Fitting a nanobody to a mycobacterial DivIVA domain protein

The site on this target, a DivIVA domain-containing protein from Mycobacteriaceae, mixes oily side chains with charged ones across helices and loops. A binder has to cover the former while leaving the latter with either water or a polar partner. The binder here is a nanobody, and both chains are numbered sequentially, without an antibody numbering scheme. Every structure and change in binding below is computed, not measured.

Target: MDRRRIGDGRSAARTRSVRLRSQSMSEPSGGLTADAVRSATFSKPPLGKRGYDPKSVRDFLALTARRLEGRGHLCAADVRSIRFPKPPLGRRGYHDGEVDEYMVTVAAAIAALDGQ

Starting nanobody: EVQLVESGGGLVQPGGSLRLSCAASGRTVSFKDMAWFRQAPGQEREFVAGINWVYGLTLYADSVRGRFTNSRDNSKNTLYLQMNSLRAEDTAVYYCAAGSEQGILEEPYEPPADYWGQGTLVTVSS

Predicted complex (target, then binder):
Amino acid sequence: MDRRRIGDGRSAARTRSVRLRSQSMSEPSGGLTADAVRSATFSKPPLGKRGYDPKSVRDFLALTARRLEGRGHLCAADVRSIRFPKPPLGRRGYHDGEVDEYMVTVAAAIAALDGQ
Amino acid sequence: EVQLVESGGGLVQPGGSLRLSCAASGRTVSFKDMAWFRQAPGQEREFVAGINWVYGLTLYADSVRGRFTNSRDNSKNTLYLQMNSLRAEDTAVYYCAAGSEQGILEEPYEPPADYWGQGTLVTVSS
């Protein structure tokens, strides 16, 4: 919706503010790129959680980047079903929630390729 | 020393089915991925289907997706390829490949595997 109308007026004031921050994935111009995928970063998980193994996540992201470049055989269903191992004992890896959320975005981008 | 041994190839009519198997001998290596490649006369070797244990991932080349099913015996290093609705274009020598480190599924046009079998011939002809 247009911001001008959104009425940063009174009736919608509080809901409007929720869309401000890193809305990088709400871009209207295009989909996810291979470069974006290769440069993606993730926080550590909360204390008490180990998260996902960083190497495994990065290796899979490289597969997705290849697909976004028009190569490889990865499909959207594969992305939706991916399961990452935990990091080595004594290590905390990538935030599992953040990685999972990112995989939804990746699956959508690859689904657009598969639909074509 | 590890050897991969393919079996199950043969002559089949178009529309038919075959099941290939690939068994590892030597049993000193735990593979993280296994895959099938094929090579028709005068063609480059191409990826057919693969399984990566680290991710629980099964990939298929577009030309076989929906017709071929890859599976593995969890208690053994044995890979199976069920091939249905076979076509003349599927005629090739089928090779089993395996890797112990990185996923070989990431290289659809190159043989990145640590181990290769000798191949089994599949001929689809009337």
């Amino acid at each position: 919706m247009d911001r001008r109308r959104i009425g940063d007026g009174r009736s919608a004031a509080r809901t409007r503010s929720v869309r401000l921050r890193s809305q990088s994935m709400s871009e209207p111009s295009g989909g996810l790129t291979a470069d974006a995928v290769r440069s993606a970063t993730f926080s550590k998980p909360p204390l008490g959680k180990r998260g996902y193994d960083p190497k495994s996540v990065r290796d899979f992201l490289a597969l997705t980047a290849r697909r976004l470049e028009g190569r490889g055989h990865l499909c959207a269903a594969d992305v939706r079903s991916i399961r990452f191992p935990k990091p080595p004992l004594g290590r905390r890896g990538y935030h599992d929630g953040e990685v999972d959320e990112y995989m939804v975005t990746v699956a959508a981008a690859i689904a657009a390729l598969d639909g074509q | 020393e590890v050897q991969l041994v393919e079996s199950g190839g043969g002559l089949v009519q178009p529309g038919g089915s075959l099941r290939l198997s690939c068994a590892a001998s030597g049993r000193t290596v735990s593979f993280k991925d296994m895959a099938w490649f094929r090579q028709a006369p005068g063609q480059e070797r191409e990826f057919v289907a693969g399984i990566n244990w680290v991710y629980g991932l099964t990939l298929y080349a577009d030309s076989v997706r929906g017709r071929f099913t890859n599976s593995r015996d969890n208690s053994k290093n044995t890979l199976y390829l069920q091939m249905n609705s076979l076509r003349a274009e599927d005629t090739a020598v089928y090779y089993c490949a395996a890797g112990s480190e990185q996923g070989i599924l990431e290289e659809p046009y190159e043989p990145p595997a640590d181990y290769w079998g000798q191949g089994t011939l599949v001929t689809v002809s009337s």

Each variant is compared with the baseline, the best design up to that point, which is initially the starting nanobody.

How would affinity compare if the binder differed from the baseline only by L57N+L59S? It is predicted to be far lower. In the baseline, the binder's CDR2 residues Leu57 and Leu59 both rest against target Leu74, and Leu57 also meets Asp78. The variant cannot be placed reliably on the target. Smaller, polar side chains plausibly give up a nonpolar contact, though either substitution could be responsible.

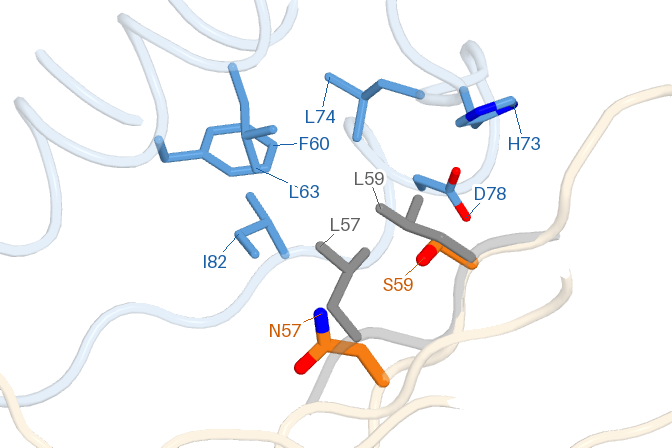
L57N+L59S laid onto the baseline pose near target Leu74 and Asp78, with old side chains in gray, new ones in orange and target residues in blue. Dashes in these pictures mark polar contacts in a single prediction; the text goes by what most predictions agree on, which may be fewer bonds.

Does L59A+P108R retain, exceed or fall short of the baseline's binding? It falls far short in the prediction. Binder Leu59 lies against target Leu74, whereas Pro108 in CDR3 has no consistent contact. No dependable pose emerges, so the new contacts are unknown, but alanine may be too short to reach Leu74.

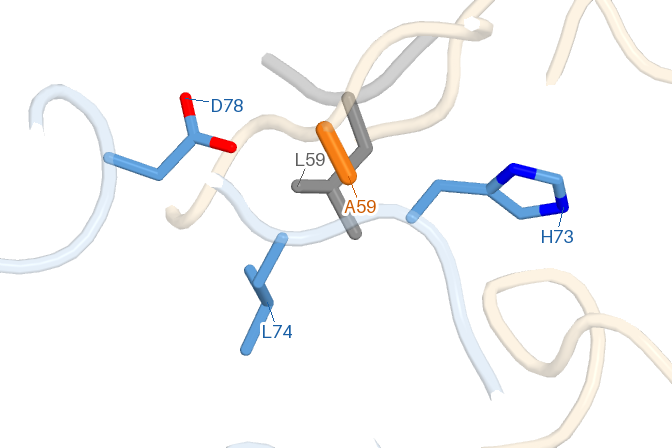
L59A with target His73, Leu74 and Asp78.

Would the binder bind better or worse after E106D+E107S? Much worse, apparently, as modelled. In CDR3, Asp106 keeps Glu106's contact with target Leu63 and adds a backbone hydrogen bond to Arg66, while Ser107 loses Glu107's faint touch on Arg66. Elsewhere, binder Tyr55 loses its hold on target Ser56's backbone and Phe84, Leu57 leaves Leu74, and binder Lys32 nears the like-charged target Lys55. These wider disturbances may outweigh the new bond.

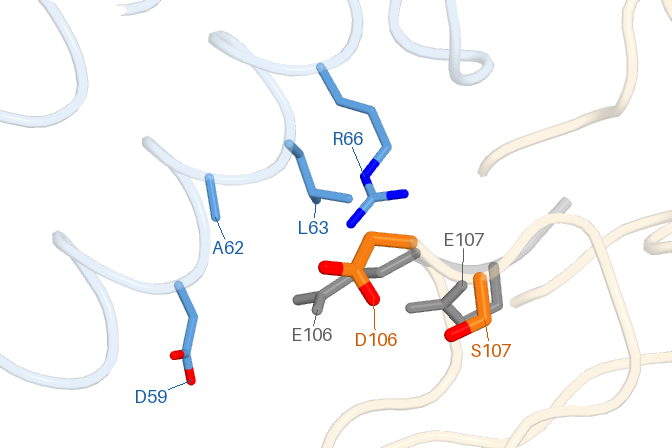
E106D+E107S with target Leu63 and Arg66.

Does L57H+Q102Y damage binding? It does, and predicted binding suffers badly. The substitutions replace binder Leu57, beside target Leu74 and Asp78, and CDR3's Gln102, beside target Lys55. Both bring in rigid rings that may not fit, but the bound arrangement is too uncertain to tell.

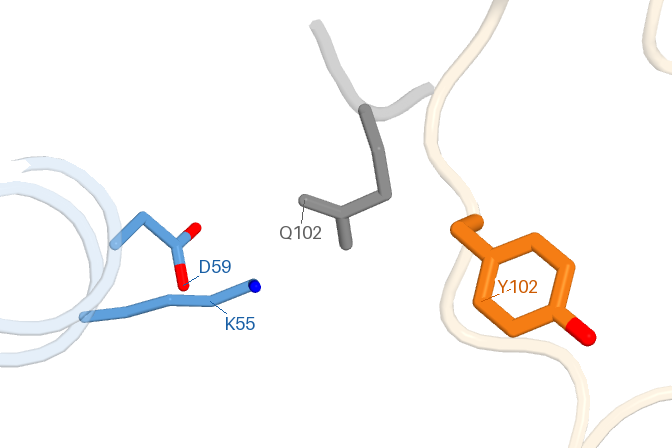
Q102Y laid onto the baseline pose near target Lys55 and Asp59.

Does binding drop with Y55W+P108R? No, it is predicted to hold about steady, and the baseline stays. Binder Tyr55 in CDR2 hydrogen-bonds to target Ser56's backbone and lies against Ile82 and Phe84. Trp55 also bonds to Ser56 and keeps those neighbors, while spreading onto Asp59, Phe60 and Leu63 without a net benefit. Arg108 makes no lasting contact, and its apparent harmlessness here points to L59A as the earlier problem.

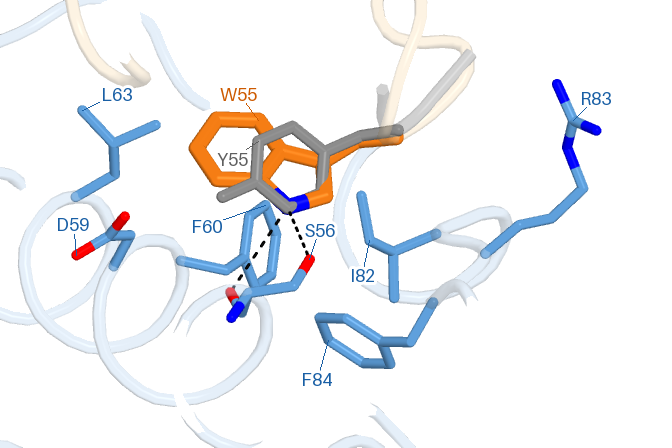
Y55W with target Ser56, Phe60, Leu63, Ile82 and Phe84.

How would affinity compare with Y55L+Q102S? It is predicted to be higher, and this variant becomes the baseline. Binder Leu55 gives up the hydrogen bond but keeps target Ser56, Ile82 and Phe84 as neighbors and adds Phe60. Ser102 lets go of target Lys55, and binder Leu57 leaves Leu74. Leucine may suit this largely nonpolar patch better than tyrosine, although the gain belongs to the pair.

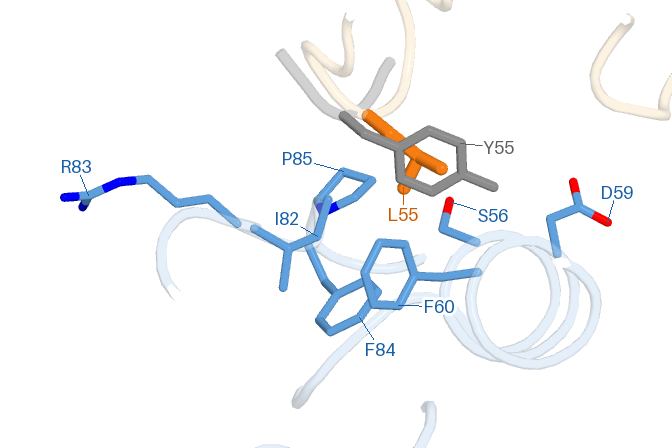
Y55L with target Ser56, Phe60, Ile82 and Phe84.

Does V54S+I104W+L105A match, beat or trail this new baseline? It is predicted to trail by a long way. In CDR2, Val54 grazes target Ser56 and Pro85, and Ser54 grazes only Ser56. In CDR3, Ile104 sits against the helical Asp59 and Leu63, while Trp104 keeps only Leu63. Neither Leu105 nor Ala105 engages the target, so the thinner contacts at 54 and 104 are the likelier causes.

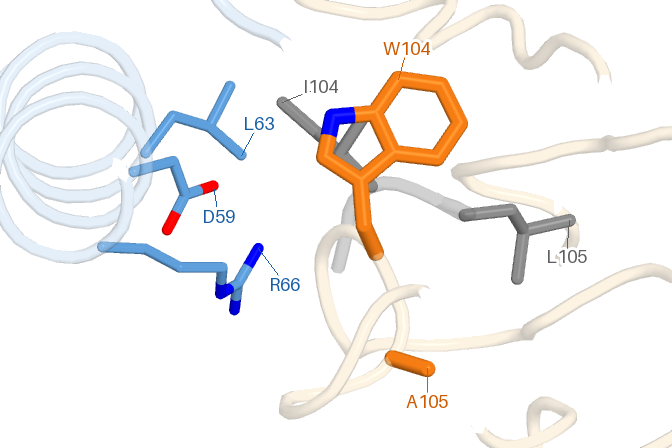
I104W+L105A with target Asp59, Leu63 and Arg66.

Is binding better or worse after I104W+E106S? The prediction is much worse. In this baseline, binder Glu106 forms a salt bridge with target Arg66, hydrogen-bonds to His73's backbone and leans on Leu63. Short, uncharged Ser106 only skims the area. Trp104 loses Ile104's contacts with Asp59 and Leu63, and binder Leu59 also leaves Leu63, so both substitutions could contribute.

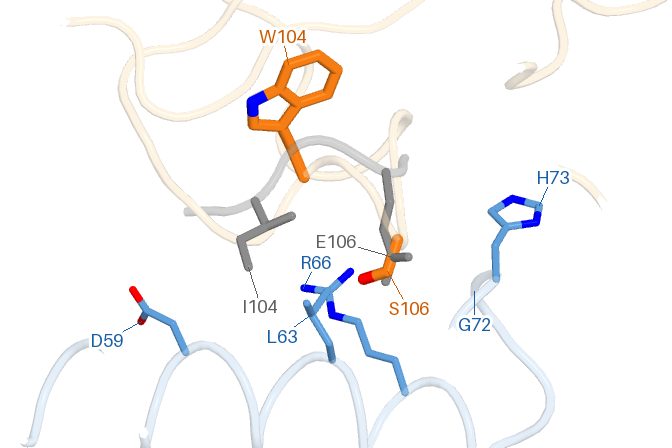
I104W+E106S with target Asp59, Leu63, Arg66 and His73.

Does L105A+E106S harm binding? It does, severely, according to the prediction. Binder position 105 stays clear of the target, while Ser106 again forfeits the bonds to Arg66 and His73, and binder Leu59 parts from Leu63. A new salt bridge from binder Glu110 to target Arg71 does not compensate. With Ile104 intact this time, the loss of Glu106 looks costly in its own right.

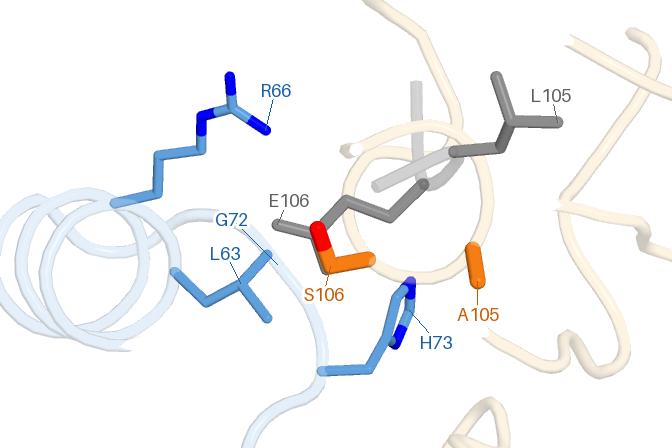
L105A+E106S with target Leu63, Arg66, Gly72 and His73.

Does binding fall with G103K+E106Y? Yes, predicted binding drops. Binder Gly103 in CDR3 brushes target Lys55 and Asp59, but Lys103 finds no regular partner. Tyr106 hydrogen-bonds to Asp59 and lies against Ala62 and Leu63, while binder Leu59 loses Leu63. The ring's new contacts may only partly replace glutamate's links to Arg66 and His73.

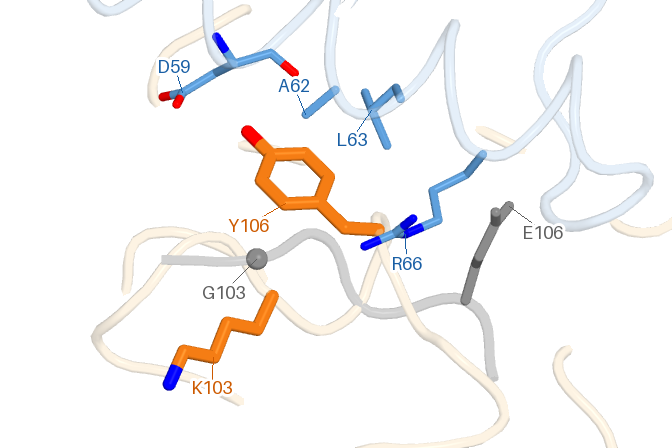
G103K+E106Y near target Asp59, Ala62, Leu63 and Arg66, with the baseline binder laid onto the variant's pose.

What would V54P+L59Y do to affinity? It is expected to be far lower. Binder Pro54 retains only a light touch on target Pro85. Tyr59 abandons Leu59's contacts with Leu63 and Leu74 and just reaches Asp78. Salt bridges form from binder Arg65 to target Asp78 and from binder Glu110 to Arg66, while binder Glu107 loses its bridge to Arg71. The new charge pairs seem a poor substitute for leucine's nonpolar fit.

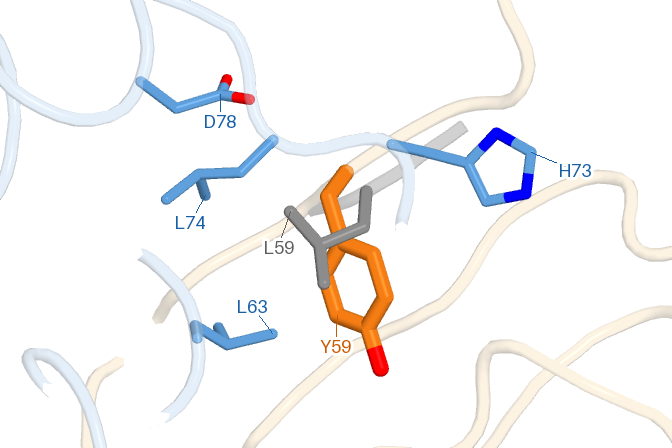
L59Y with target Leu63, Leu74 and Asp78.

Does L55P+S102N retain, exceed or fall short of baseline binding? It is predicted to fall far short. Binder Leu55 nestles among target Ser56, Phe60, Ile82 and Phe84, while Ser102 has no stable partner. The variant yields no trustworthy pose. Proline has less reach than leucine and constrains the backbone, so it may both vacate the patch and distort CDR2.

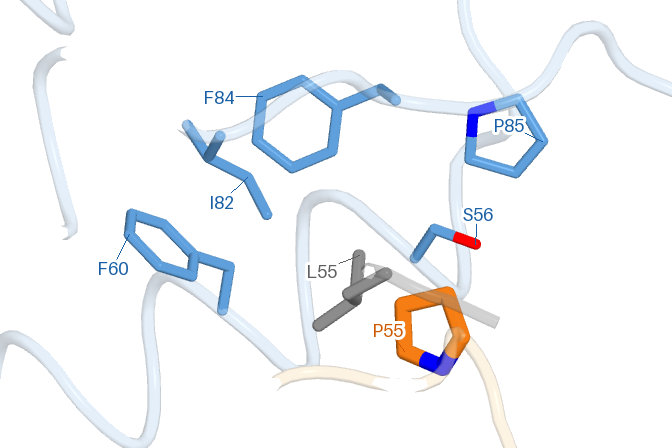
L55P with target Ser56, Phe60, Ile82 and Phe84.

Would the binder bind better or worse after L55Q+I104Y? Worse, in the prediction. Of Leu55's target neighbors, Gln55 keeps only Ile82. Binder Tyr104 preserves the contacts with Asp59 and Leu63 and adds Phe60. The decline therefore more plausibly comes from putting a polar amide into the nonpolar patch.

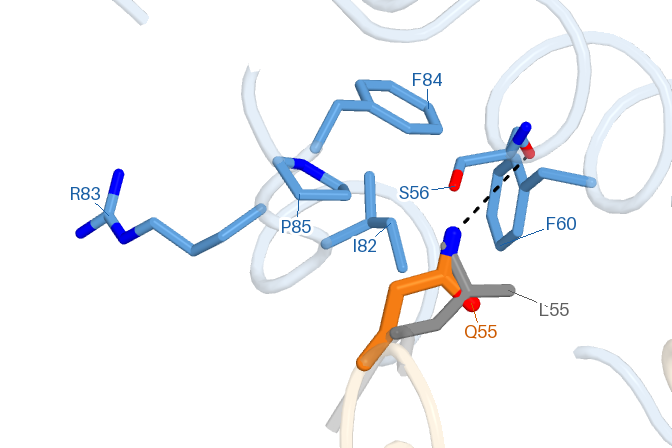
L55Q with target Ser56, Phe60, Ile82 and Phe84.

Does L57G+G103D damage binding? It does, with a large predicted loss. Binder Leu57 meets target Phe60 and Asp78 in this baseline, and glycine has no side chain to offer them. Asp103 brings a negative charge where Gly103 skims target Lys55 and Asp59, and might repel the latter. Without a credible pose, both explanations remain tentative.

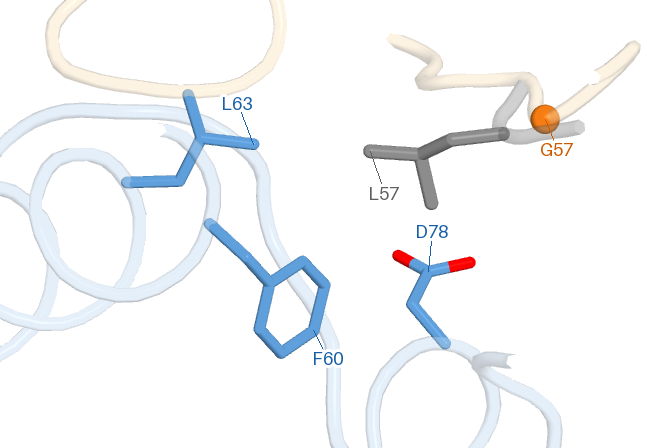
L57G laid onto the baseline pose near target Phe60, Leu63 and Asp78.

Does binding drop with L55E+E106D? Yes, it is predicted to drop steeply, and the complex cannot be modelled with confidence. Binder Glu55 would put a charge where leucine meets target Phe60, Ile82 and Phe84. Asp106 keeps glutamate's charge but is a carbon shorter, perhaps too short to link target Arg66 and His73.

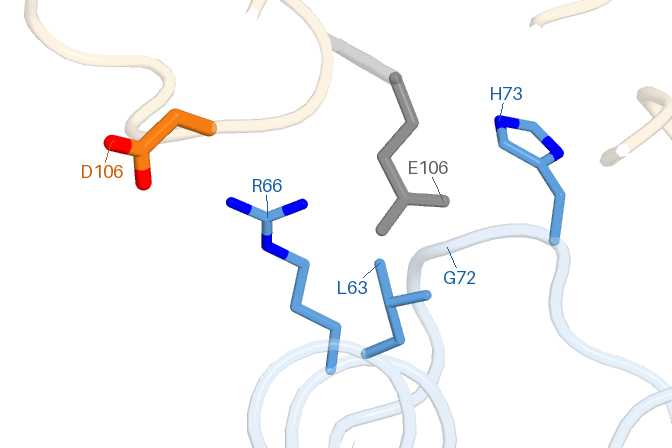
E106D laid onto the baseline pose near target Arg66 and His73.

How would affinity compare with L57I+E101D+L105A? It is predicted to be higher, and all three substitutions enter the baseline. Binder Ile57 keeps target Phe60 and releases Asp78. In CDR3, where Glu101 had no consistent partner, Asp101 forms a salt bridge and a backbone hydrogen bond with target Lys55. Ala105 stays out of contact.

Nearby, binder Ser102 gains a hydrogen bond to Arg66, and Glu106 gains one to His73 while lying less closely against it. Binder Ile104 leaves Leu63, and framework Arg65 loses its bond to His73's backbone. Better polar pairing along CDR3 may explain the gain, but no substitution is tested alone.

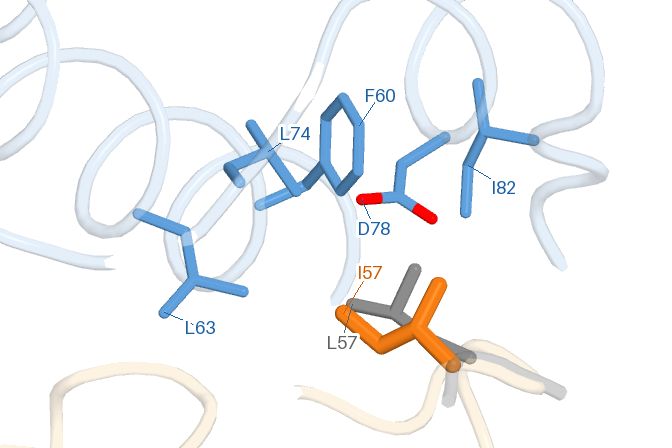
L57I with target Phe60, Leu74 and Asp78.

Does G103V+I104W+P112G match, beat or trail the updated baseline? Its computed binding trails far behind. Binder Val103 makes only glancing contact with target Asp59, as glycine did, and with Arg66. Trp104 keeps Ile104's backbone hydrogen bond to Arg66, and CDR3 position 112 has no steady contact either way. The pose moves, however, separating binder Leu59 from His73 and breaking Ser102's hydrogen bond to Arg66. An altered loop shape may be responsible.

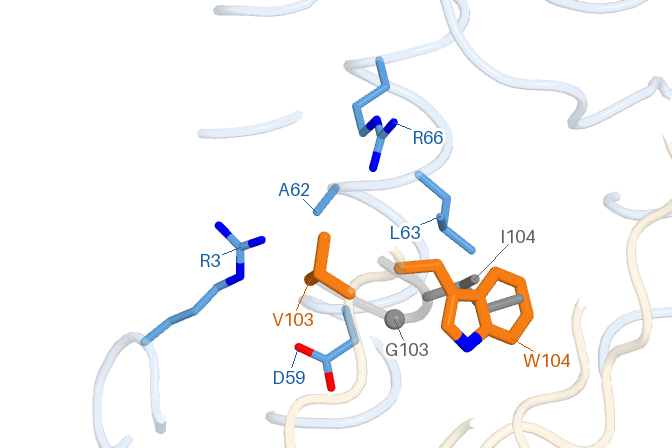
G103V+I104W with target Asp59, Leu63 and Arg66.

Would the binder bind better or worse after K32L+V54S+E106S? Much worse, as modelled. In CDR1, Leu32 loses Lys32's slight contact with target Lys55 and Asp59. Ser54 gives up Val54's contact with Pro85, and Ser106 loses the bonds to Arg66 and His73. The binder shifts, and Ser102's hydrogen bond to Arg66 breaks. New contacts from binder Leu55 to Asp59, Leu59 to Asp78 and Arg65 to His73's backbone apparently cannot make up the loss.

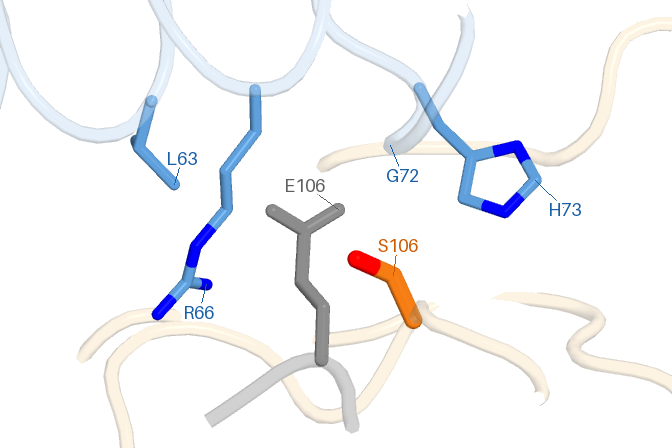
E106S with target Arg66, Gly72 and His73.

The best design overall carries Y55L+L57I+E101D+Q102S+L105A. It is predicted to bind far better than the starting nanobody, with a confidently modelled interface.

Final nanobody: EVQLVESGGGLVQPGGSLRLSCAASGRTVSFKDMAWFRQAPGQEREFVAGINWVLGITLYADSVRGRFTNSRDNSKNTLYLQMNSLRAEDTAVYYCAAGSDSGIAEEPYEPPADYWGQGTLVTVSS

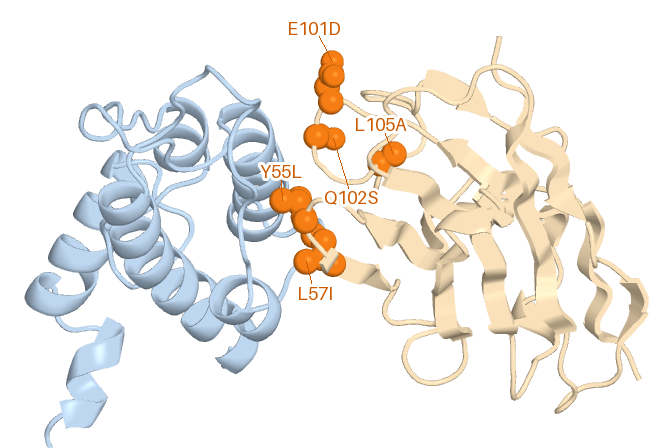
The whole final complex, with the target in pale blue, the binder in pale orange and side chains that differ from the start as orange spheres.

What does this target want from a binder? The predictions favor nonpolar CDR2 side chains of moderate size: Leu55 against target Phe60, Ile82 and Phe84, isoleucine or leucine at 57, and Leu59 against His73 and Leu74. Binder Val54 covers target Pro85, and framework Phe47 rests on His73. Aromatic rings at 55 are tolerated, but they do not appear in the best design.

In CDR3, the predictions favor polar partners with the right reach. Binder Glu106 links target Arg66 and His73, Asp101 pairs with Lys55, and Glu107 pairs with Arg71. Binder Ser102 and the backbone of Ile104 also hydrogen-bond to Arg66.

The predictions disfavor proline, glutamine or glutamate at binder position 55, glycine or polar residues at 57, and tryptophan at 104. Every variant that replaces Val54, Leu59, Gly103 or Glu106 also fares worse. Because substitutions always come in combination, these recurring patterns are firmer guides than any single comparison.